Designing a nanobody against a DUF4157 domain-containing protein

The target was a DUF4157 domain-containing protein, and the chain used here may be just one domain of it.

Its sequence was: MKIVQNKLIPPKGFIAITLFGVVFARKELNETSKNHEAIHVKQGNEMLWVFFYLWYCIEWLIRLIQYRDKMLAYYNISFEREAYINQLDDEYLIKRKLFSWIKYL

The binder was a 117-residue nanobody, which began as: EVQLVESGGGLVQPGGSLRLSCAASGGTSRINIMGWFRQAPGKEREFVAAIDLGHDITAYADSVKGRFTISADNSKNTAYLQMNSLKPEDTAVYYCAKPAPGGGVDWGQGTLVTVSS

Computed backbone of the complex, before any changes:
């Protein structure tokens, strides 16, 4: 997992974002944040990245209609639900099965 | 500033049960996840369980799966860890943890659980 520290990406209010297997961070990431983004790398790789982003956007729009709040929609995307609940578990990536994000719909 | 207060630790016999509580106060975060870690003497702190208080989604370490159950009372902003079938190797200081918005982790002060005859 490559991490690129910078001042431009992601937008303000977020500390890191994963794009095509590369993590862009505004700050040095602690272990929890690294684990969170590593989960996204697994999700993206198994979905061939294009489908990951397509589904991410579709689901965000669905959640936006559901919650009427941009940040609640973000936190309730299945990919983000998986990442947030498991980011504290440092052994999660070893035991993660393919397409585990489906359980978080 | 978020404060995490653990309670419910104590001495229990092997095979016994204990329920830990962790109450969070002092802040509202859209990231409403609480977790439990434990640290035995001479060992590194290890993950035990986590829950998303708003969605009742849970995660467990393999070592406790089937024996421990994490739950939450969202109205009290409190997470509970029900520990059943306790073993001497479960003896540890149990810490409540909450992911911080800035990417760190907020820790409680810990509650001691001793499993011994």
């Amino acid at each position: 997992m490559k991490i690129v520290q910078n001042k431009l990406i992601p937008p303000k209010g977020f500390i890191a974002i994963t794009l095509f297997g590369v993590v862009f961070a505004r700050k040095e990431l602690n272990e929890t944040s690294k684990n969170h983004e590593a989960i996204h790398v697994k999700q993206g790789n198994e979905m061939l990245w294009v489908f990951f982003y397509l589904w991410y956007c579709i689901e965000w729009l669905i959640r936006l209609i559901q919650y009427r709040d941009k940040m609640l929609a973000y936190y309730n995307i299945s990919f983000e639900r998986e990442a947030y609940i498991n980011q504290l578990d440092d052994e999660y990536l070893i035991k993660r099965k393919l397409f585990s994000w489906i359980k978080y719909l | 500033e978020v404060q995490l207060v653990e309670s419910g630790g104590g001495l229990v016999q092997p095979g016994g049960s204990l329920r830990l509580s962790c109450a969070a106060s002092g802040g509202t975060s859209r990231i409403n996840i609480m977790g439990w870690f434990r640290q035995a003497p001479g060992k590194e702190r290890e993950f035990v369980a986590a829950i998303d208080l708003g969605h009742d989604i849970t995660a467990y370490a393999d070592s406790v799966k089937g024996r421990f159950t994490i739950s939450a009372d969202n109205s009290k902003n409190t997470a509970y860890l029900q520990m059943n079938s306790l073993k001497p190797e479960d003896t540890a200081v149990y810490y409540c943890a909450k992911p911080a918005p800035g990417g760190g982790v907020d820790w409680g002060q810990g509650t001691l659980v001793t499993v011994s005859s």

Numbering runs sequentially along each chain and follows no antibody scheme. Nobody measured binding here, and every structure and outcome came from computational prediction.

The site was largely helical. Binder R30, I31 and I33, in CDR1, covered a hydrophobic stretch made of target M71, Y75, Y84 and I85. From CDR2, H55 hydrogen-bonded to target N76, and I57 met target I85 and Y104. Framework F37 and F47 joined P99 of CDR3 around target L88, while binder D62 formed a salt bridge with target K95. The CDR3 backbone reached target N30 and S33. Each trial made one or two swaps in the parent sequence, meaning the best binder design so far, and was compared with it.

The first trial was D52T, in CDR2, where the aspartate just grazed target I85. Computed binding went down, and the binder could not be placed reliably. So faint a contact did not explain the loss, though the aspartate may have helped shape its own loop.

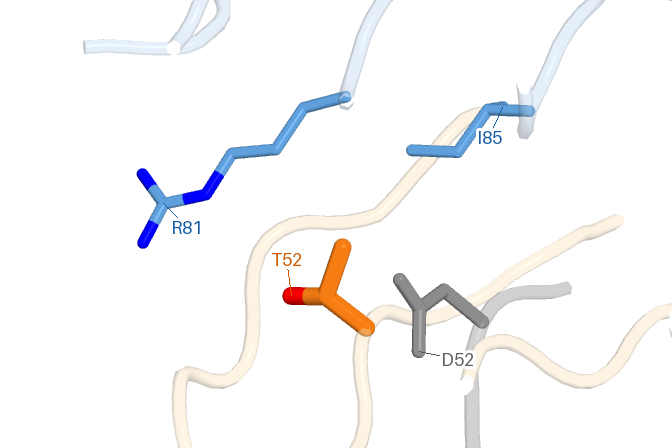
D52T is shown near target R81 and I85, with the old side chain gray, the new one orange and target residues blue. Each close-up shows one of several predicted models, with close polar atoms joined by dashes; some don't hold up in repeat predictions, and the text doesn't count them.

Next came G102D, at a CDR3 glycine that brushed target I15. Predicted affinity was higher, and the swap entered the parent sequence. The aspartate made light contact with target I15 and K27. A negative charge near that lysine may have helped, although no salt bridge appeared.

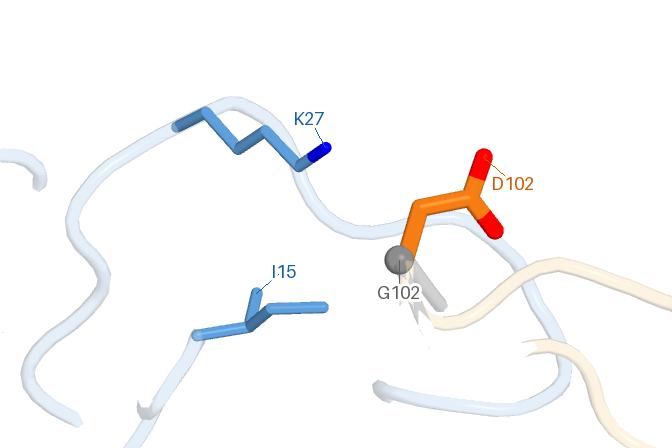
G102D is shown with target I15 and K27.

I31T+G103P changed an isoleucine resting against target Y75 and Y84, and a glycine whose backbone hydrogen-bonded to target N30 and S33. The variant was predicted to bind worse, and its position on the target was uncertain. Threonine offers aromatic rings less hydrophobic surface, while proline restricts the backbone and removes its amide hydrogen, so either swap could have been responsible.

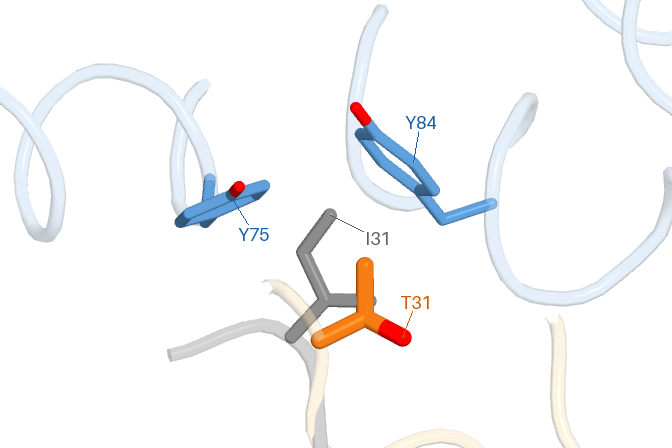
I31T is shown beside target Y75 and Y84.

In R30S+D52F, the old arginine had a salt bridge with target D69, and the aspartate lay at the edge of target I85. Computed binding went down. S30 hydrogen-bonded to target Y75 and F52 leaned on target R81 and Y84, but binder H55 lost its packing against target N76, as did P99 against target L88. The new contacts may have come at the price of a shifted interface.

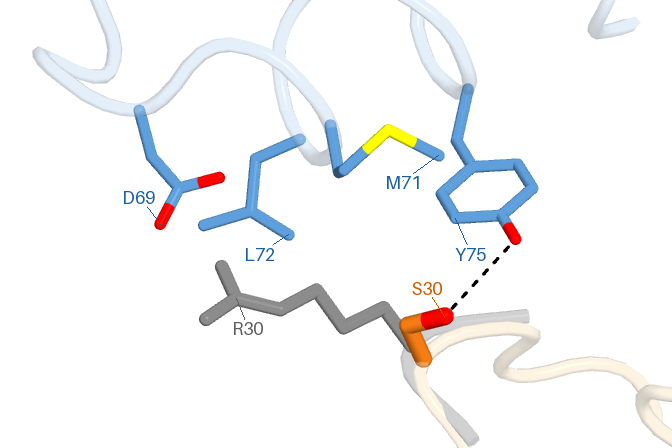
R30S is shown with target D69, M71, L72 and Y75.

I51M replaced a CDR2 isoleucine in marginal contact with target I85. The swap was expected to reduce affinity, and it gave no dependable model of the complex. The contacts offered no explanation, but the branched isoleucine may have supported the nanobody's own structure.

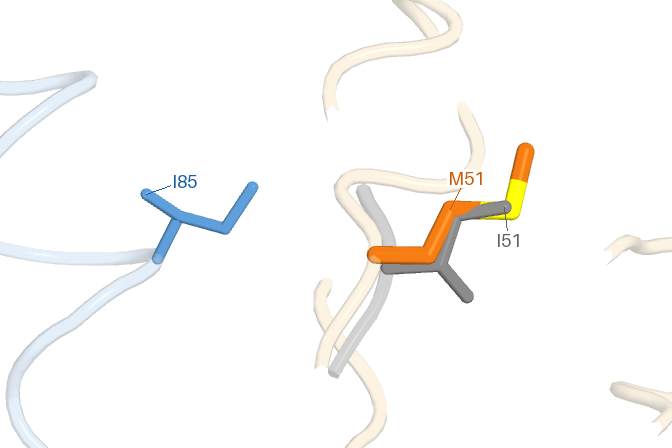
I51M is shown near target I85.

G35F+A50L enlarged two small binder residues that skimmed target L88 and I85, respectively. Predicted affinity was far lower, with no trustworthy placement of the binder. One or both positions probably lacked room for a large side chain.

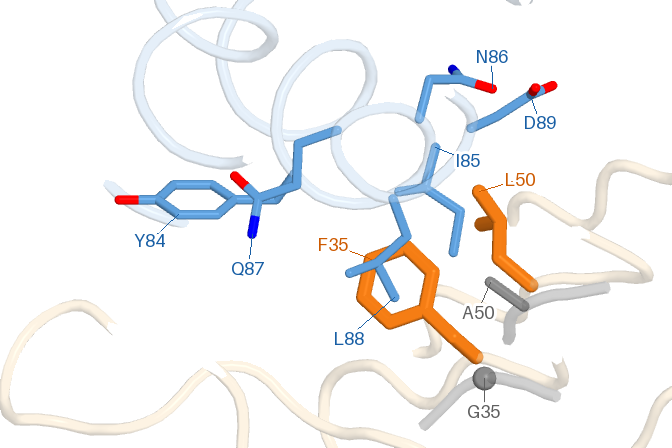
G35F+A50L is laid onto the earlier design's pose, beside target Y84, I85, N86, Q87, L88 and D89.

R30D+D102P replaced the arginine paired with target D69 and the aspartate near target I15 and K27. Computed binding went down, and the binding geometry was unresolved. An acid at position 30 might have been repelled by target D69, and proline removed the helpful D102, but the two effects could not be separated.

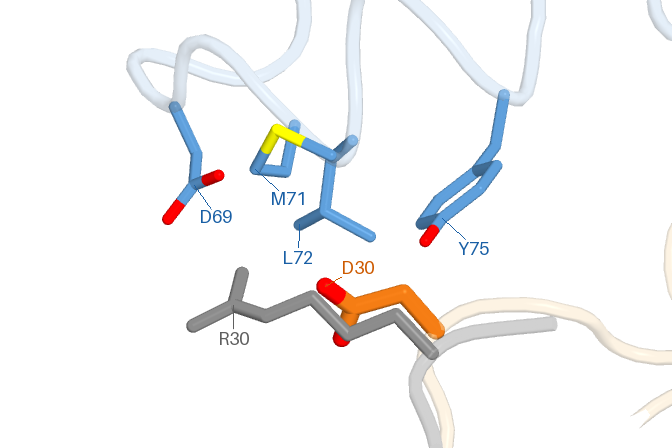
R30D is shown among target D69, M71, L72 and Y75.

R30Y+I31F put aromatic rings in place of that same salt-bridging arginine and the isoleucine against target Y75 and Y84. This design was predicted to bind better, and both swaps joined G102D in the parent sequence. Y30 lay across target M71, L72 and Y75, while F31 kept both tyrosine contacts. The salt bridge was evidently dispensable, and fuller hydrophobic coverage was the likely benefit, though neither swap could be credited alone.

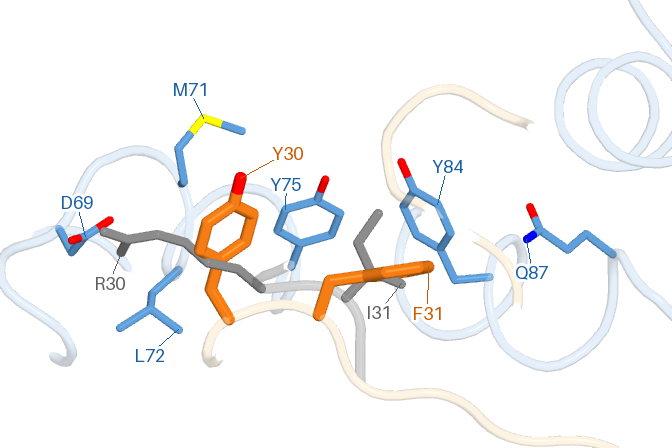
R30Y+I31F is shown with target D69, M71, L72, Y75, Y84 and Q87.

Y30F+G103N altered the tyrosine covering target M71, L72 and Y75, and the glycine whose backbone bonded to target N30. Computed binding went down sharply, and no reliable arrangement emerged. One swap removed only a hydroxyl, so a side chain disturbing CDR3 at position 103 seemed the likelier cause, without being isolated.

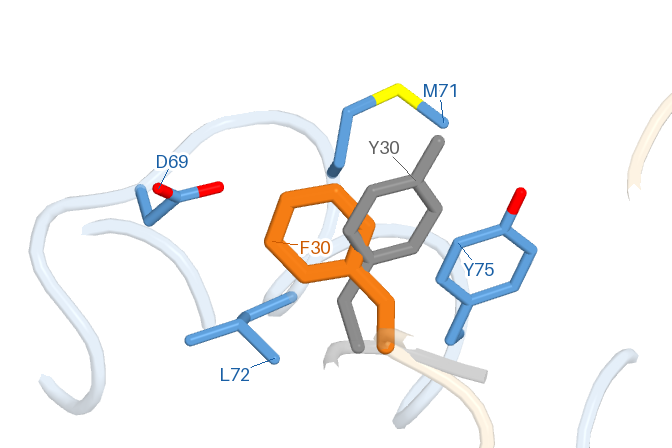
Y30F is shown against target D69, M71, L72 and Y75.

G104N+V105L moved further along CDR3, where the glycine only just reached target N30 and the valine grazed target T32 and L88. Predicted affinity was higher, and the pair was carried forward. N104 hydrogen-bonded to target N30, and L105 settled against target L88. Binder D102 also gained packing with target I15 and a backbone hydrogen bond to target S33. Together, an amide facing a polar partner and a longer hydrophobe facing leucine appeared to seat the loop more closely.

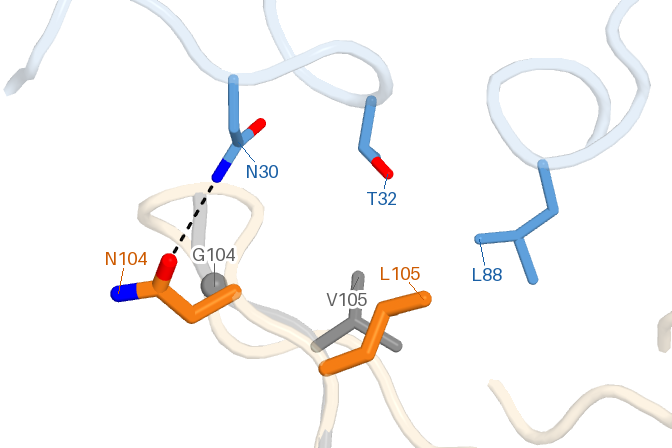
G104N+V105L is shown with target N30, T32 and L88.

Then came Y30F+D52N. In the updated parent sequence, Y30 contacted target D69, M71, L72 and Y75, with a hydrogen bond to D69, while D52 still brushed target I85. The pair was expected to reduce affinity. F30 only skimmed target M71, L72 and Y75, N52 stayed near target I85, and binder D102 lost its packing with target I15 and its bond to S33. Looser contact at position 30 or the missing charge at 52 could have contributed.

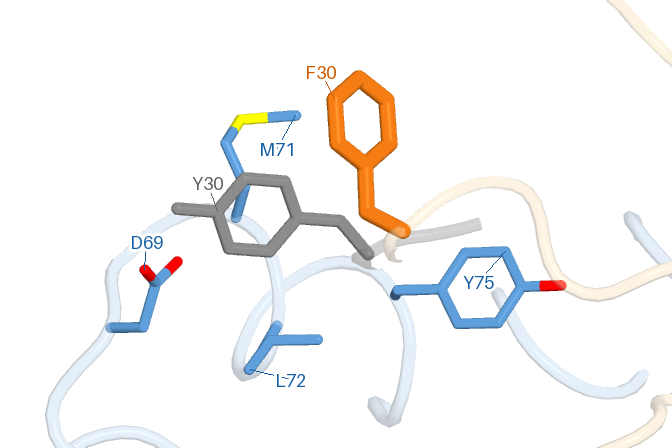
Y30F is shown beside target D69, M71, L72 and Y75.

T58Y replaced a CDR2 threonine on the fringe of target I85. Computed binding was essentially unchanged, so the parent sequence kept threonine. Tyrosine made the same glancing contact, suggesting that its ring found nothing more to engage.

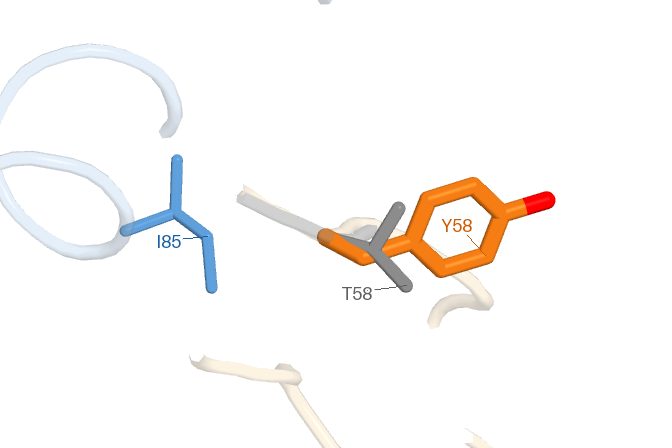
T58Y is shown near target I85.

Y30S, on its own, exchanged the tyrosine that bonded to target D69 and covered M71, L72 and Y75. Predicted affinity was lower. Serine kept only a faint contact with target Y75, and binder D102 lost its packing against target I15. The patch seemed to need more hydrophobic surface than a small polar residue could supply.

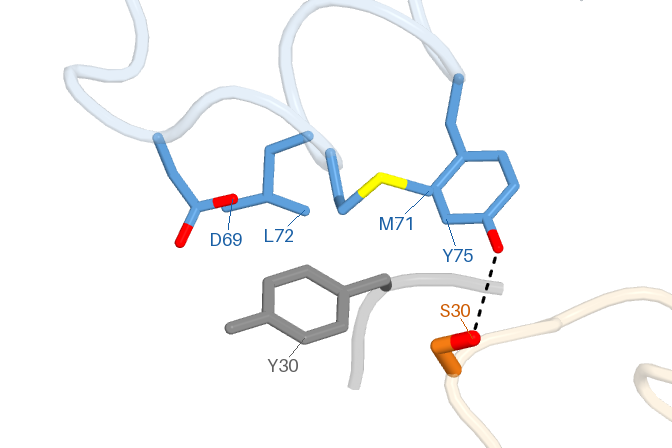
Y30S is shown with target D69, M71, L72 and Y75.

Y30E+G103N changed that tyrosine again, along with the glycine bonded through its backbone to target N30. The variant was predicted to bind far worse. E30 merely grazed target M71. N103 kept the backbone bond and added packing and a hydrogen bond with target S33, yet binder D102 and N104 lost their bonds to target S33 and N30, and binder A59 lost its packing against target I85. Glutamate probably suited a hydrophobic patch beside target D69 poorly, and asparagine may have displaced its neighbours.

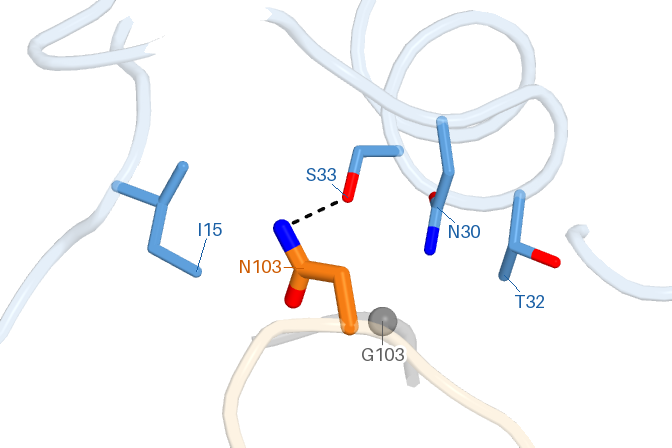
G103N is shown with target I15, N30, T32 and S33.

H55N replaced the CDR2 histidine that both pressed against target N76 and hydrogen-bonded to it. Computed binding went up, and the swap was kept. N55 retained the hydrogen bond without the packing, and binder I33 lost its packing against target I85. The contacts did not explain the gain, though a smaller amide may have made the same bond more comfortably.

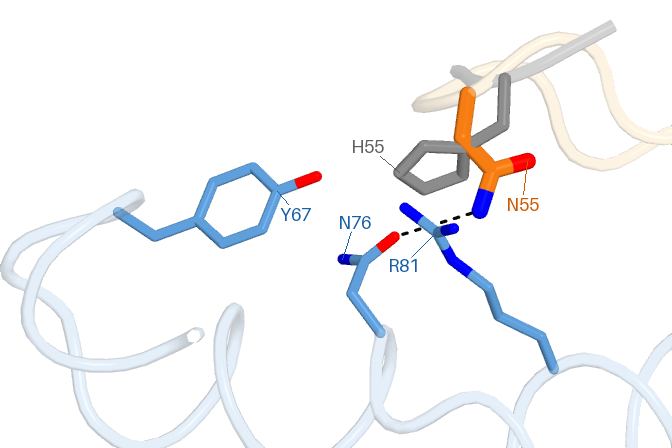
H55N is shown near target Y67, N76 and R81.

Y30L was made where the tyrosine now rested on target M71, L72 and Y75. Predicted affinity stayed about the same, and tyrosine remained in the parent sequence. Leucine fitted against target L72 and Y75, suggesting that hydrophobic bulk mattered more here than a ring or a hydroxyl.

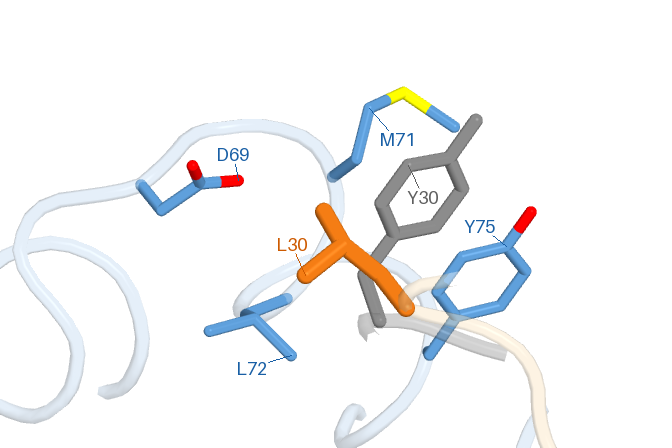
Y30L is shown among target D69, M71, L72 and Y75.

F31W enlarged the ring lying against target Y75 and Y84. Computed binding went down. Tryptophan touched the same two tyrosines, so no lost partner accounted for the result. Its larger ring may simply have fitted less well.

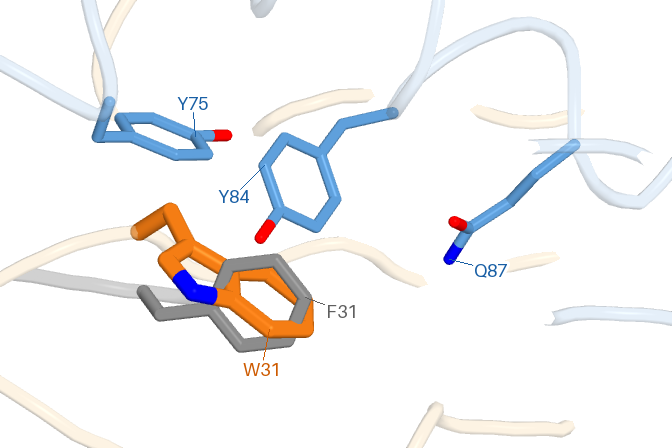
F31W is shown with target Y75, Y84 and Q87.

The best design overall carried R30Y+I31F+H55N+G102D+G104N+V105L. It was predicted to bind far better than the starting nanobody, and its interface was modelled with confidence.

Its sequence was: EVQLVESGGGLVQPGGSLRLSCAASGGTSYFNIMGWFRQAPGKEREFVAAIDLGNDITAYADSVKGRFTISADNSKNTAYLQMNSLKPEDTAVYYCAKPAPDGNLDWGQGTLVTVSS

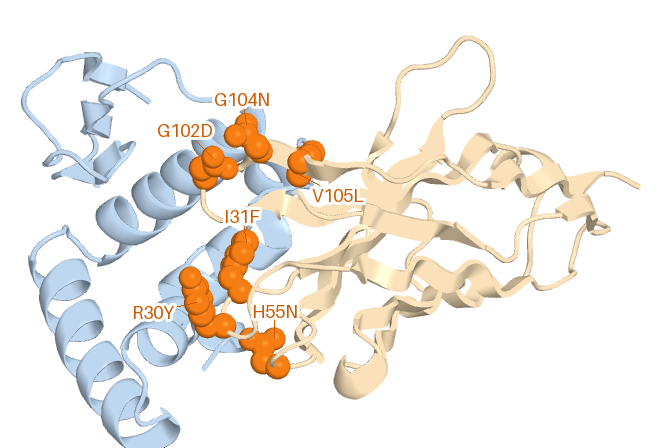
The whole final complex is shown with the target pale blue, the binder pale orange and the side chains that differ from the start as orange spheres.

Taken together, the predictions favored hydrophobic cover over target M71, L72, Y75 and Y84, with tyrosine or leucine at binder position 30 and phenylalanine rather than tryptophan at 31. They preferred asparagine to histidine at 55, facing target N76. In CDR3 they favored aspartate at 102, glycine at 103, and the pairing of asparagine at 104 with leucine at 105, which reached target N30 and L88.

The rest of the modelled interface relied on positions that were never varied. Binder F37, F47 and P99 surrounded target L88, I33 met target Y84, I57 and A59 met target I85, and the Y60 backbone and D62 held target K95.

The predictions argued against serine at binder position 30, methionine at 51 and threonine at 52. With less certainty, because the swaps came in pairs, they also disfavored acids or phenylalanine at 30, threonine at 31, added bulk at 35 and 50, the other replacements tried for D52, proline at 102, and proline or asparagine at 103. New contacts alone did not ensure higher predicted affinity, particularly when established ones were lost elsewhere.